Designing a minibinder against the thioesterase YigI

The target is the medium/long-chain acyl-CoA thioesterase YigI from Alteromonadales.

Target sequence: MSDNKSLTPEQLAEFVIEFFQTSMPFNQALGFQIETLADHEVQIRMPWSNMLMGNPVHKILHGGATAAILDTVGSVVALMYGIKQLKPEDVEDFKNTLANNGTIDMRVDYLRPGKGEEFVATASVIRRGRRVAVCRMELHNEQGQHIASGTGTYLVG

Starting binder sequence: MLSREERKEILRREFRRALDEEKAKGDGSEREEEVYAAAVELQEIVLDLVLEGIISEEEARRFGRNLLRRLRRAAQ

Predicted starting complex, target first:
């Protein structure tokens, strides 16, 4: 269809952000605010809420919430990288890229107790194979303290 | 009973109605028309997910409205 010339990689990226941010109840419940950054990075901000509490004695992030934000920012940056490889007029290739996106594995290193009023995860692609991307992810609190790091391998198409 | 294609067309019309309501909150510019066209085309991707039962109709309508708002902001 000649109409596909109206879709840009930037518009497809906005679709992905909306899909991950507001169409997934778990991501919505965690309060993820997703945006792309320059140079093919993705950022997620997650304000503190009591639902995120793991250890109630010290008001510390649940380790599962840390893993969830790292996995999500890794998945999104991998998908964004895959989108930039698409031909502009190929909506079916975009559909397949989205459907085939998935986590192969992820390692999380918990570096500091997750204290803060807002958590900021960032990710970038550090290695690209033909159908996979290796991503590096970092989590900081609003004061810039380093909470956790992750490395993940994601299917991208 | 309705065929898959008949069900898909009914959903397409309902989702278009929701997008039209959100478009009406825009400024009526040519840029708004371009943003609307992109949102309509991208929502086609979600129709199949609804037909497969993967997401609900309400989630798909909310998705469409939010996408249009997002594209509008990005175009400014």
């Amino acid at each position: 269809m000649s109409d596909n010339k109206s879709l840009t990689p930037e518009q497809l990226a906005e679709f992905v952000i909306e899909f991950f941010q507001t169409s997934m109840p778990f991501n919505q419940a965690l309060g993820f605010q997703i945006e792309t950054l320059a140079d093919h990075e993705v950022q997620i901000r997650m304000p503190w809420s009591n639902m995120l509490m793991g250890n109630p004695v010290h008001k510390i992030l649940h380790g599962g919430a840390t893993a969830a934000i790292l996995d999500t920012v890794g998945s999104v940056v991998a998908l964004m990288y895959g989108i930039k490889q698409l031909k502009p007029e190929d909506v079916e290739d975009f559909k397949n890229t989205l459907a085939n996106n998935g986590t192969i594995d992820m390692r999380v290193d918990y570096l500091r107790p997750g204290k803060g009023e807002e958590f900021v995860a960032t990710a970038s692609v550090i290695r690209r194979g033909r159908r996979v991307a290796v991503c590096r992810m970092e989590l900081h609190n609003e004061q810039g303290q380093h909470i956790a790091s992750g490395t993940g391998t994601y299917l991208v198409g | 009973m309705l065929s898959r294609e008949e069900r898909k067309e009914i959903l397409r019309r309902e989702f278009r109605r929701a997008l039209d309501e959100e478009k009406a909150k825009g400024d009526g510019s040519e840029r708004e028309e371009e943003v609307y066209a992109a949102a309509v085309e991208l929502q086609e991707i979600v129709l199949d997910l609804v037909l497969e039962g993967i997401i609900s109709e309400e989630e798909a309508r909310r998705f469409g409205r939010n996408l249009l708002r997002r594209l509008r902001r990005a175009a400014q």

All structures here are computed, and every statement about binding is a prediction from a modeled interface, not a measurement.

1. What does L42->M/E59->M do to the starting binder? Result: Predicted binding is essentially unchanged. In binder helix 2, M42 keeps the leucine's contacts with target L7 and F15 and adds Q11. In helix 3, M59 rests against target S23 and P25, where the glutamate only grazed P25. The extra contacts bring no net gain, so the starting design remains the reference, the best design so far and the basis of the next candidate.

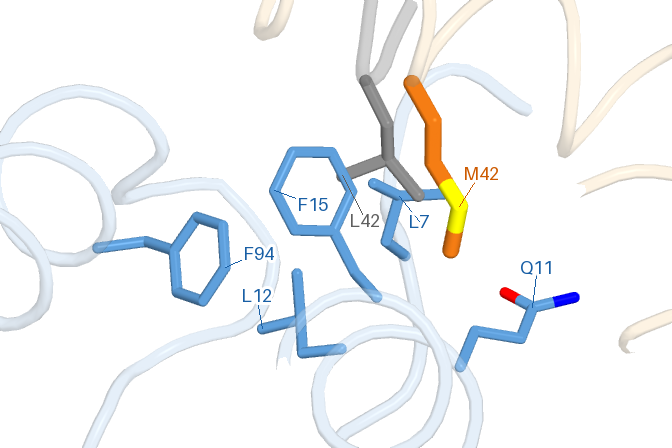
L42->M beside target L7, Q11, F15 and F94, with the old side chain gray, the new one orange and target residues blue. Here and below, any dashes link polar atoms that lie close in one sampled model; the text follows the consensus of the predictions, so the two can differ.

2. How does E41->Q/G53->E/L67->M fare? Result: Predicted binding is greatly improved. Q41 in binder helix 2 stays against target L7 and adds a hydrogen bond to the backbone of K5, plausibly because an amide can donate a hydrogen bond where a carboxylate cannot. In helix 3, the flexible M67 reaches target E14 and E18 as well as F15, the leucine's partner. Binder loop position 53 has no lasting contact before or after. No mutation can be credited alone, and all three enter the new reference.

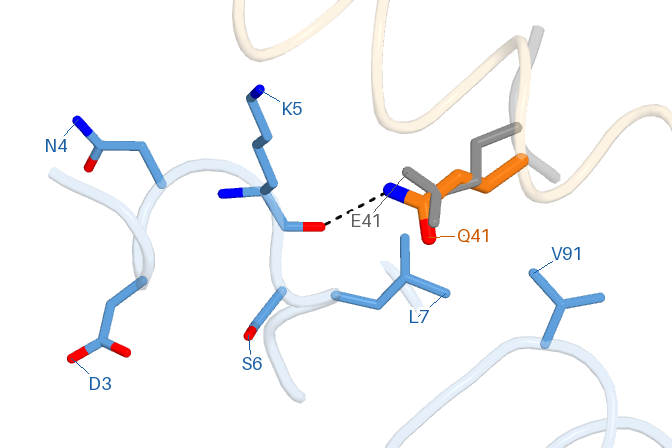
E41->Q with target N4, K5, S6 and L7.

3. What follows from M67->L/R70->N/L71->S, all in binder helix 3? Result: The calculation strongly disfavors this candidate. It finds no reliable bound arrangement, so only the old contacts offer clues. Binder R70 forms salt bridges with target E14 and E18 and leans on I17, which a short, neutral asparagine is unlikely to reproduce. Serine offers less surface than L71 to target Q11 and E14, and leucine may give up the wider reach of M67.

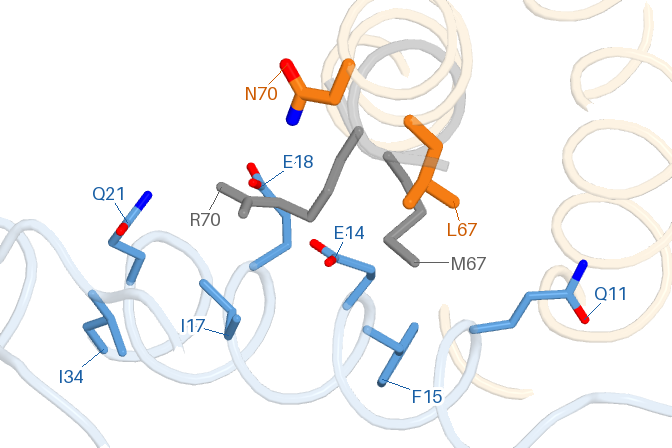
R70->N and M67->L overlaid on the reference pose, near target E14, F15, I17 and E18.

4. What is the effect of Q41->G/I45->V in binder helix 2? Result: Predicted binding is sharply reduced, and the binder's placement becomes uncertain. Glycine removes the side chain that meets target K5 and L7, and it tends to loosen helices. Valine trims binder I45, which sits in a nonpolar patch formed by target F15, V91 and F94. Either loss could be responsible.

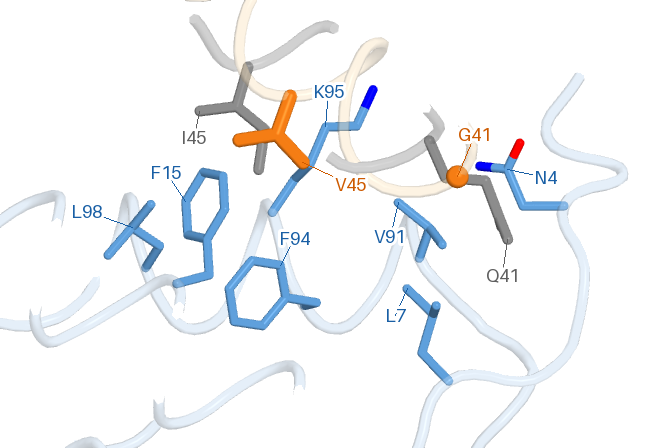
I45->V and Q41->G with target L7, F15, V91 and F94.

5. How does I45->Y/I54->L/F63->T compare with the reference? Result: It is heavily disfavored by the calculation, which yields no trustworthy complex. Tyrosine may be too large and polar for the patch that binder I45 occupies. A small threonine probably cannot replace the ring of binder F63, which covers target F15, E18 and F19 from helix 3. Binder I54, in the loop, has no regular target contact to lose.

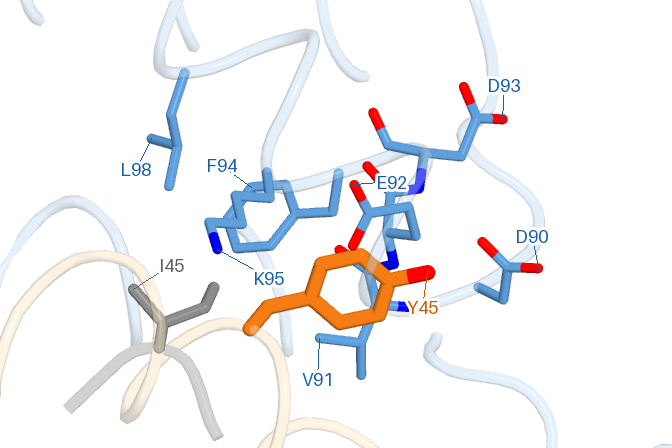
I45->Y superimposed on the reference pose, among target V91, F94, K95 and L98.

6. What happens with E34->K in binder helix 2? Result: There is a large reduction in predicted binding. The glutamate only brushes target Q11, and the lysine holds no contact. Elsewhere, binder L42 loses target F94, while binder I45 gains target K95 and binder V46 gains target F15. The charge reversal may shift how the helix sits, but these contacts do not explain the size of the drop.

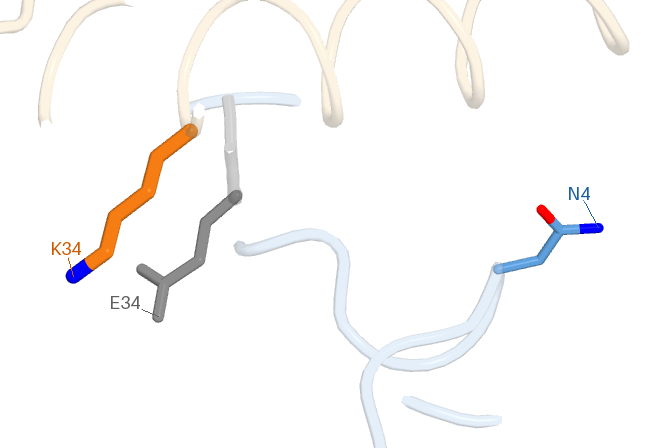
E34->K with target N4.

7. What does L71->T do in binder helix 3? Result: Predicted binding is greatly reduced, with no dependable model of the complex. The leucine lies against target Q11 and E14, polar residues whose carbon stems still offer a packing surface. Threonine is shorter and less suited to a helix, so it may weaken both that packing and the helix end. This single mutation shows that position 71 matters in its own right.

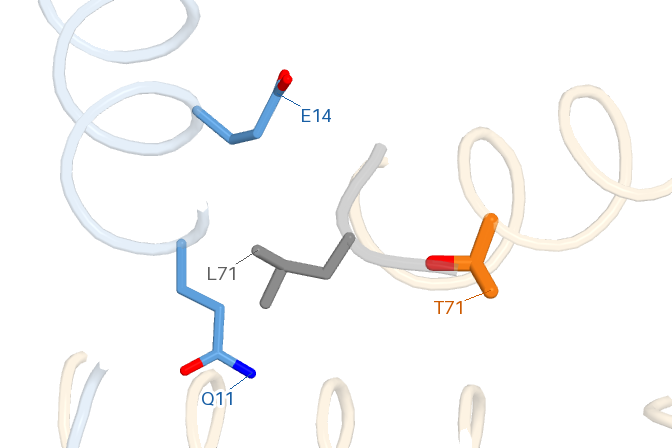
L71->T placed on the reference pose beside target Q11 and E14.

8. How does the binder respond to I45->L? Result: The mutation is strongly disfavored by the calculation. L45 keeps target F15 and F94 but trades V91 for K95. Binder L42 also loses target F94, and binder V46 gains target F15. Leucine and isoleucine are the same size, so this patch appears sensitive to where the side chain branches.

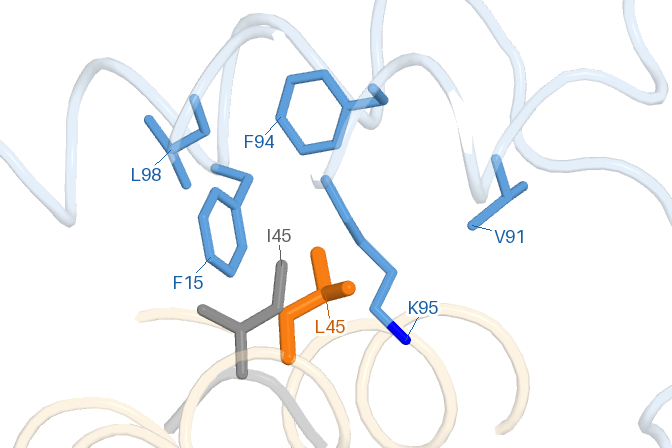
I45->L among target F15, V91, F94, K95 and L98.

9. What comes of L49->V/R70->A? Result: Predicted binding is much reduced, and the binder cannot be positioned with confidence. Valine shortens the helix 2 side chain that meets target F19, and alanine cannot form the salt bridges to target E14 and E18. As in candidate 3, the loss of binder R70 is a likely cause but is not tested alone.

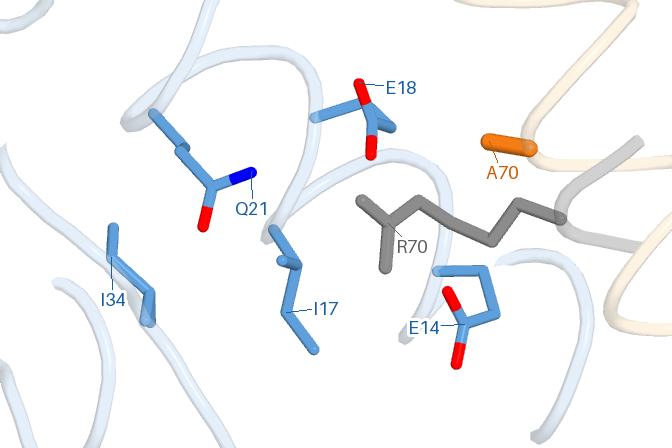
R70->A facing target E14, I17 and E18.

10. What does L42->M do on its own? Result: The calculation disfavors it by a wide margin. Binder M42 touches target L7, Q11 and F15, as in candidate 1, while binder I45 and V46 pick up target K95 and F15, respectively. This time the leucine being replaced also reaches target F94, and that contact is lost. The changed reference or the absence of E59->M may account for the different outcome, so tolerance in one setting need not carry over to another.

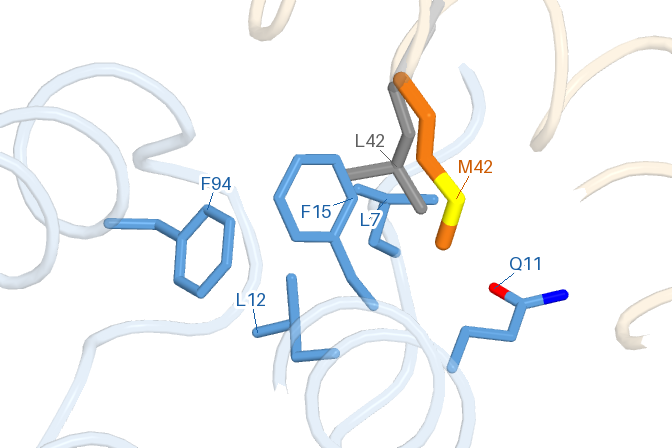
L42->M with target L7, Q11, L12, F15 and F94.

11. How does L42->H/M67->P/L71->F fare? Result: Predicted binding is severely reduced, and no credible bound structure emerges. Histidine puts a polar ring where binder L42 meets the nonpolar target residues L7, F15 and F94. Proline is likely to distort helix 3 where it crosses target E14, F15 and E18, and phenylalanine may fit poorly against Q11 and E14. Their effects cannot be separated.

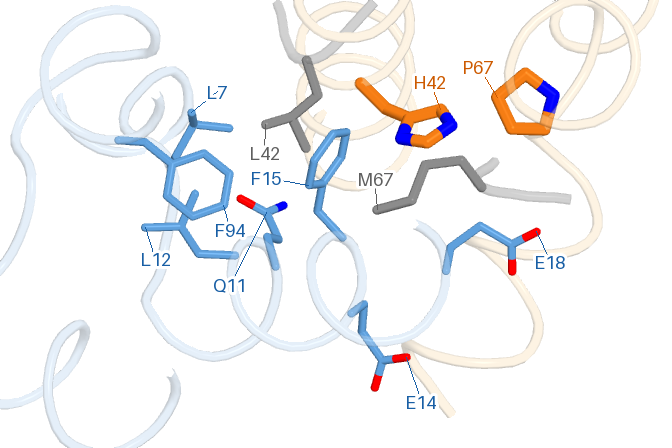
L42->H and M67->P overlaid on the reference pose, with target L7, E14, F15, E18 and F94.

12. What is the effect of V46->Y/L51->P? Result: Predicted binding is improved by a large margin. In binder helix 2, V46 scarcely reaches target F15, whereas Y46 lies against F15, F19 and S23 and hydrogen-bonds to S23. Tyrosine suits such a site, offering a ring to the aromatic residues and a hydroxyl to the serine. Binder I45 and L49 gain target K95, and L49 also gains F15. Binder L42, F63 and M67 lose target F94, F19 and E18, respectively, so losing F94 is unlikely by itself to explain candidates 6, 8 and 10. Y46 is the more obvious contributor, though P51, which makes no stable target contact, may help shape the binder's loop. Both pass into the new reference.

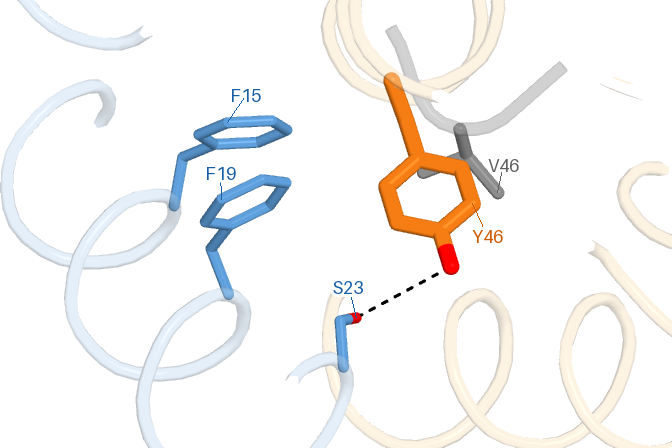
V46->Y with target F15, F19 and S23.

13. What happens with E9->R in binder helix 1? Result: The mutation leaves predicted binding about the same. Neither side chain makes lasting contact with the target, which probably explains why the charge reversal is tolerated. The reference keeps E9.

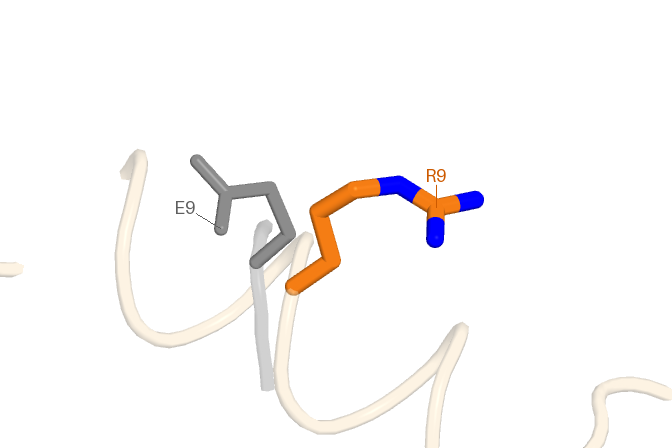
E9->R, with no target residue near enough to be drawn.

14. What does Q43->F do in binder helix 2? Result: It is favored by the calculation. Neither residue engages the target, but new contacts appear elsewhere: binder A38 with target Q11, binder M67 with target E18, and binder A74 with target E10. The benefit seems indirect, perhaps through a change in how the binder's helices settle together. F43 joins the reference.

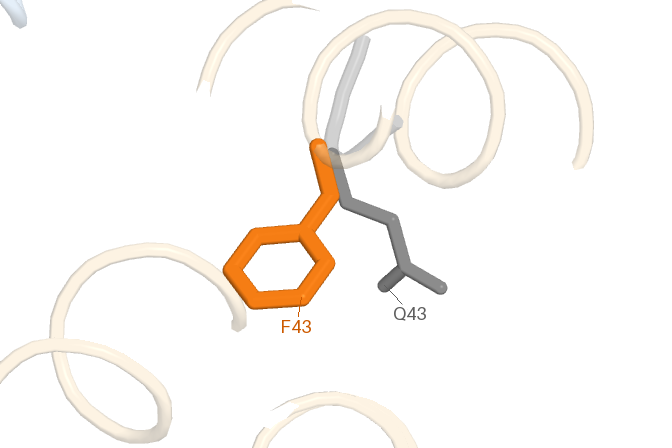
Q43->F, with no target residue close enough to show.

15. How does E34->R/L49->F/L71->G compare? Result: Predicted binding is greatly reduced. Binder G71 gives up the leucine's contacts with target Q11 and E14, and its neighbor R70 loses target I17. Binder F49 keeps target K95, L98 and A99 but exchanges F15 for F19, while position 34 goes from skimming target K5 to skimming Q11. A regained hydrogen bond from binder Y46 to target S23 does not compensate. Candidates 6 and 7 make positions 34 and 71 both suspects, without clearing F49.

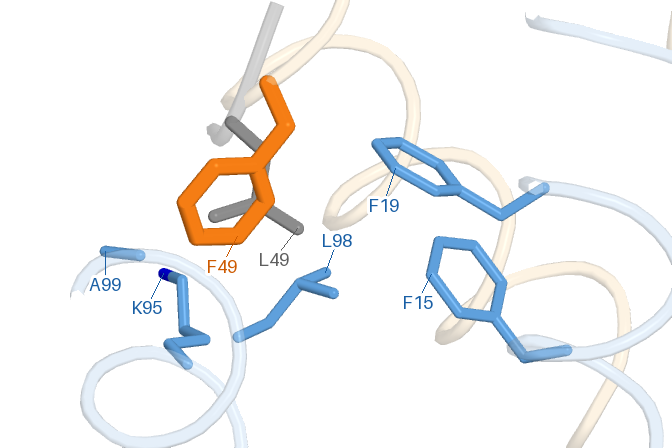
L49->F among target F15, F19, K95, L98 and A99.

16. What follows from D48->A/R70->P/A74->I? Result: The calculation disfavors this candidate. Binder A48 in helix 2 still touches target K95 but cannot keep the aspartate's salt bridge. P70 touches only target E14, losing I17 and the salt bridges to E14 and E18, and it may bend helix 3. Near that helix's end, I74 keeps target E10 and swaps E14 for Q11. Binder A38, M67 and L71 also lose target Q11, F15 and E14, respectively. Lost charge pairing and looser packing are both plausible causes.

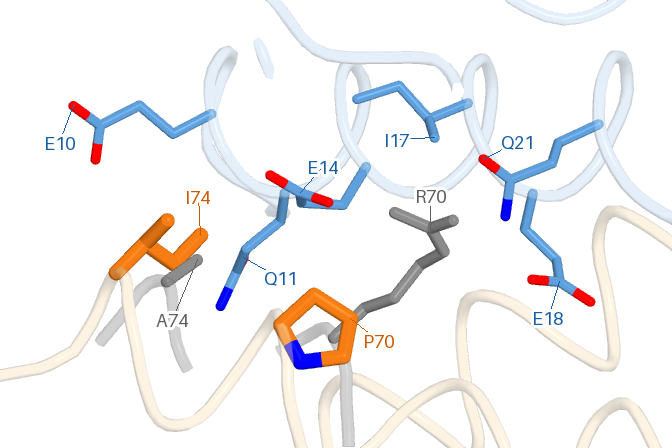
R70->P and A74->I with target E10, Q11, E14, I17 and E18.

17. What comes of I45->L/L49->F/R62->S? Result: Predicted binding is reduced. Binder L45 again lacks the contact with target V91, and F49 again exchanges target F15 for F19. In helix 3, the short S62 loses the arginine's contact with target T22, and binder A74 slips away from target E10. Candidate 8 suggests that I45->L contributes, though the other mutations may too.

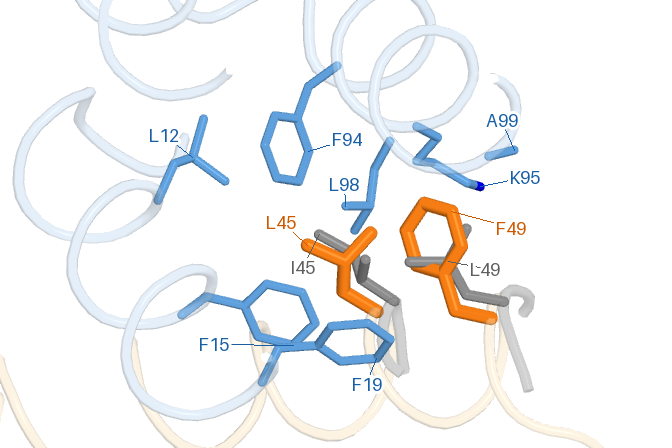
I45->L and L49->F with target F15, F19, F94, K95 and L98.

The best design overall is candidate 14. It carries E41->Q/Q43->F/V46->Y/L51->P/G53->E/L67->M, its interface is modeled with confidence, and its predicted binding is greatly improved over the start.

Final binder sequence: MLSREERKEILRREFRRALDEEKAKGDGSEREEEVYAAAVQLFEIYLDLVPEEIISEEEARRFGRNMLRRLRRAAQ

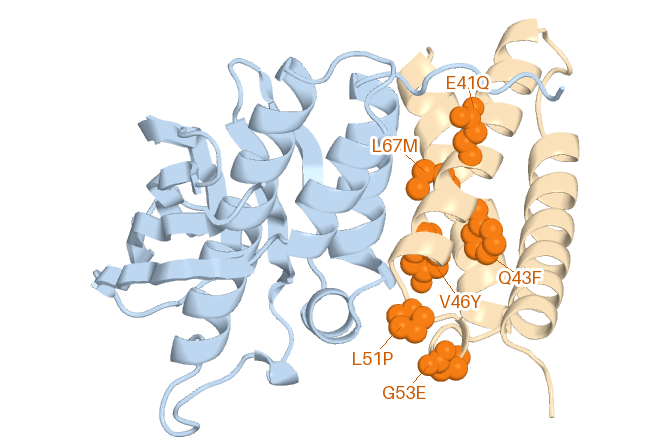
The whole final complex, with the target pale blue, the binder pale orange and side chains that differ from the start shown as orange spheres.

The predictions favor a binder that surrounds target F15 with closely fitted, largely nonpolar side chains from helices 2 and 3: L42, I45, Y46, L49, F63 and M67. Shape matters, since isoleucine is preferred to leucine at 45 and leucine is safer than methionine at 42. Tyrosine at 46, introduced together with P51, extends this patch to target F19 and S23, and binder F43 appears to help indirectly.

Around that core, the favored design pairs binder R70 with target E14 and E18, and binder D48 with target K95. Its amides Q41 and N66 hydrogen-bond to the target's K5 backbone and E18, respectively, and its L71 covers target Q11 and E14. The predictions argue against shrinking binder position 71 or placing a positive charge at 34. On the weaker evidence of combined mutations, they also discourage removing the salt bridges, putting phenylalanine at 49, and introducing glycine or proline within the contacting helices.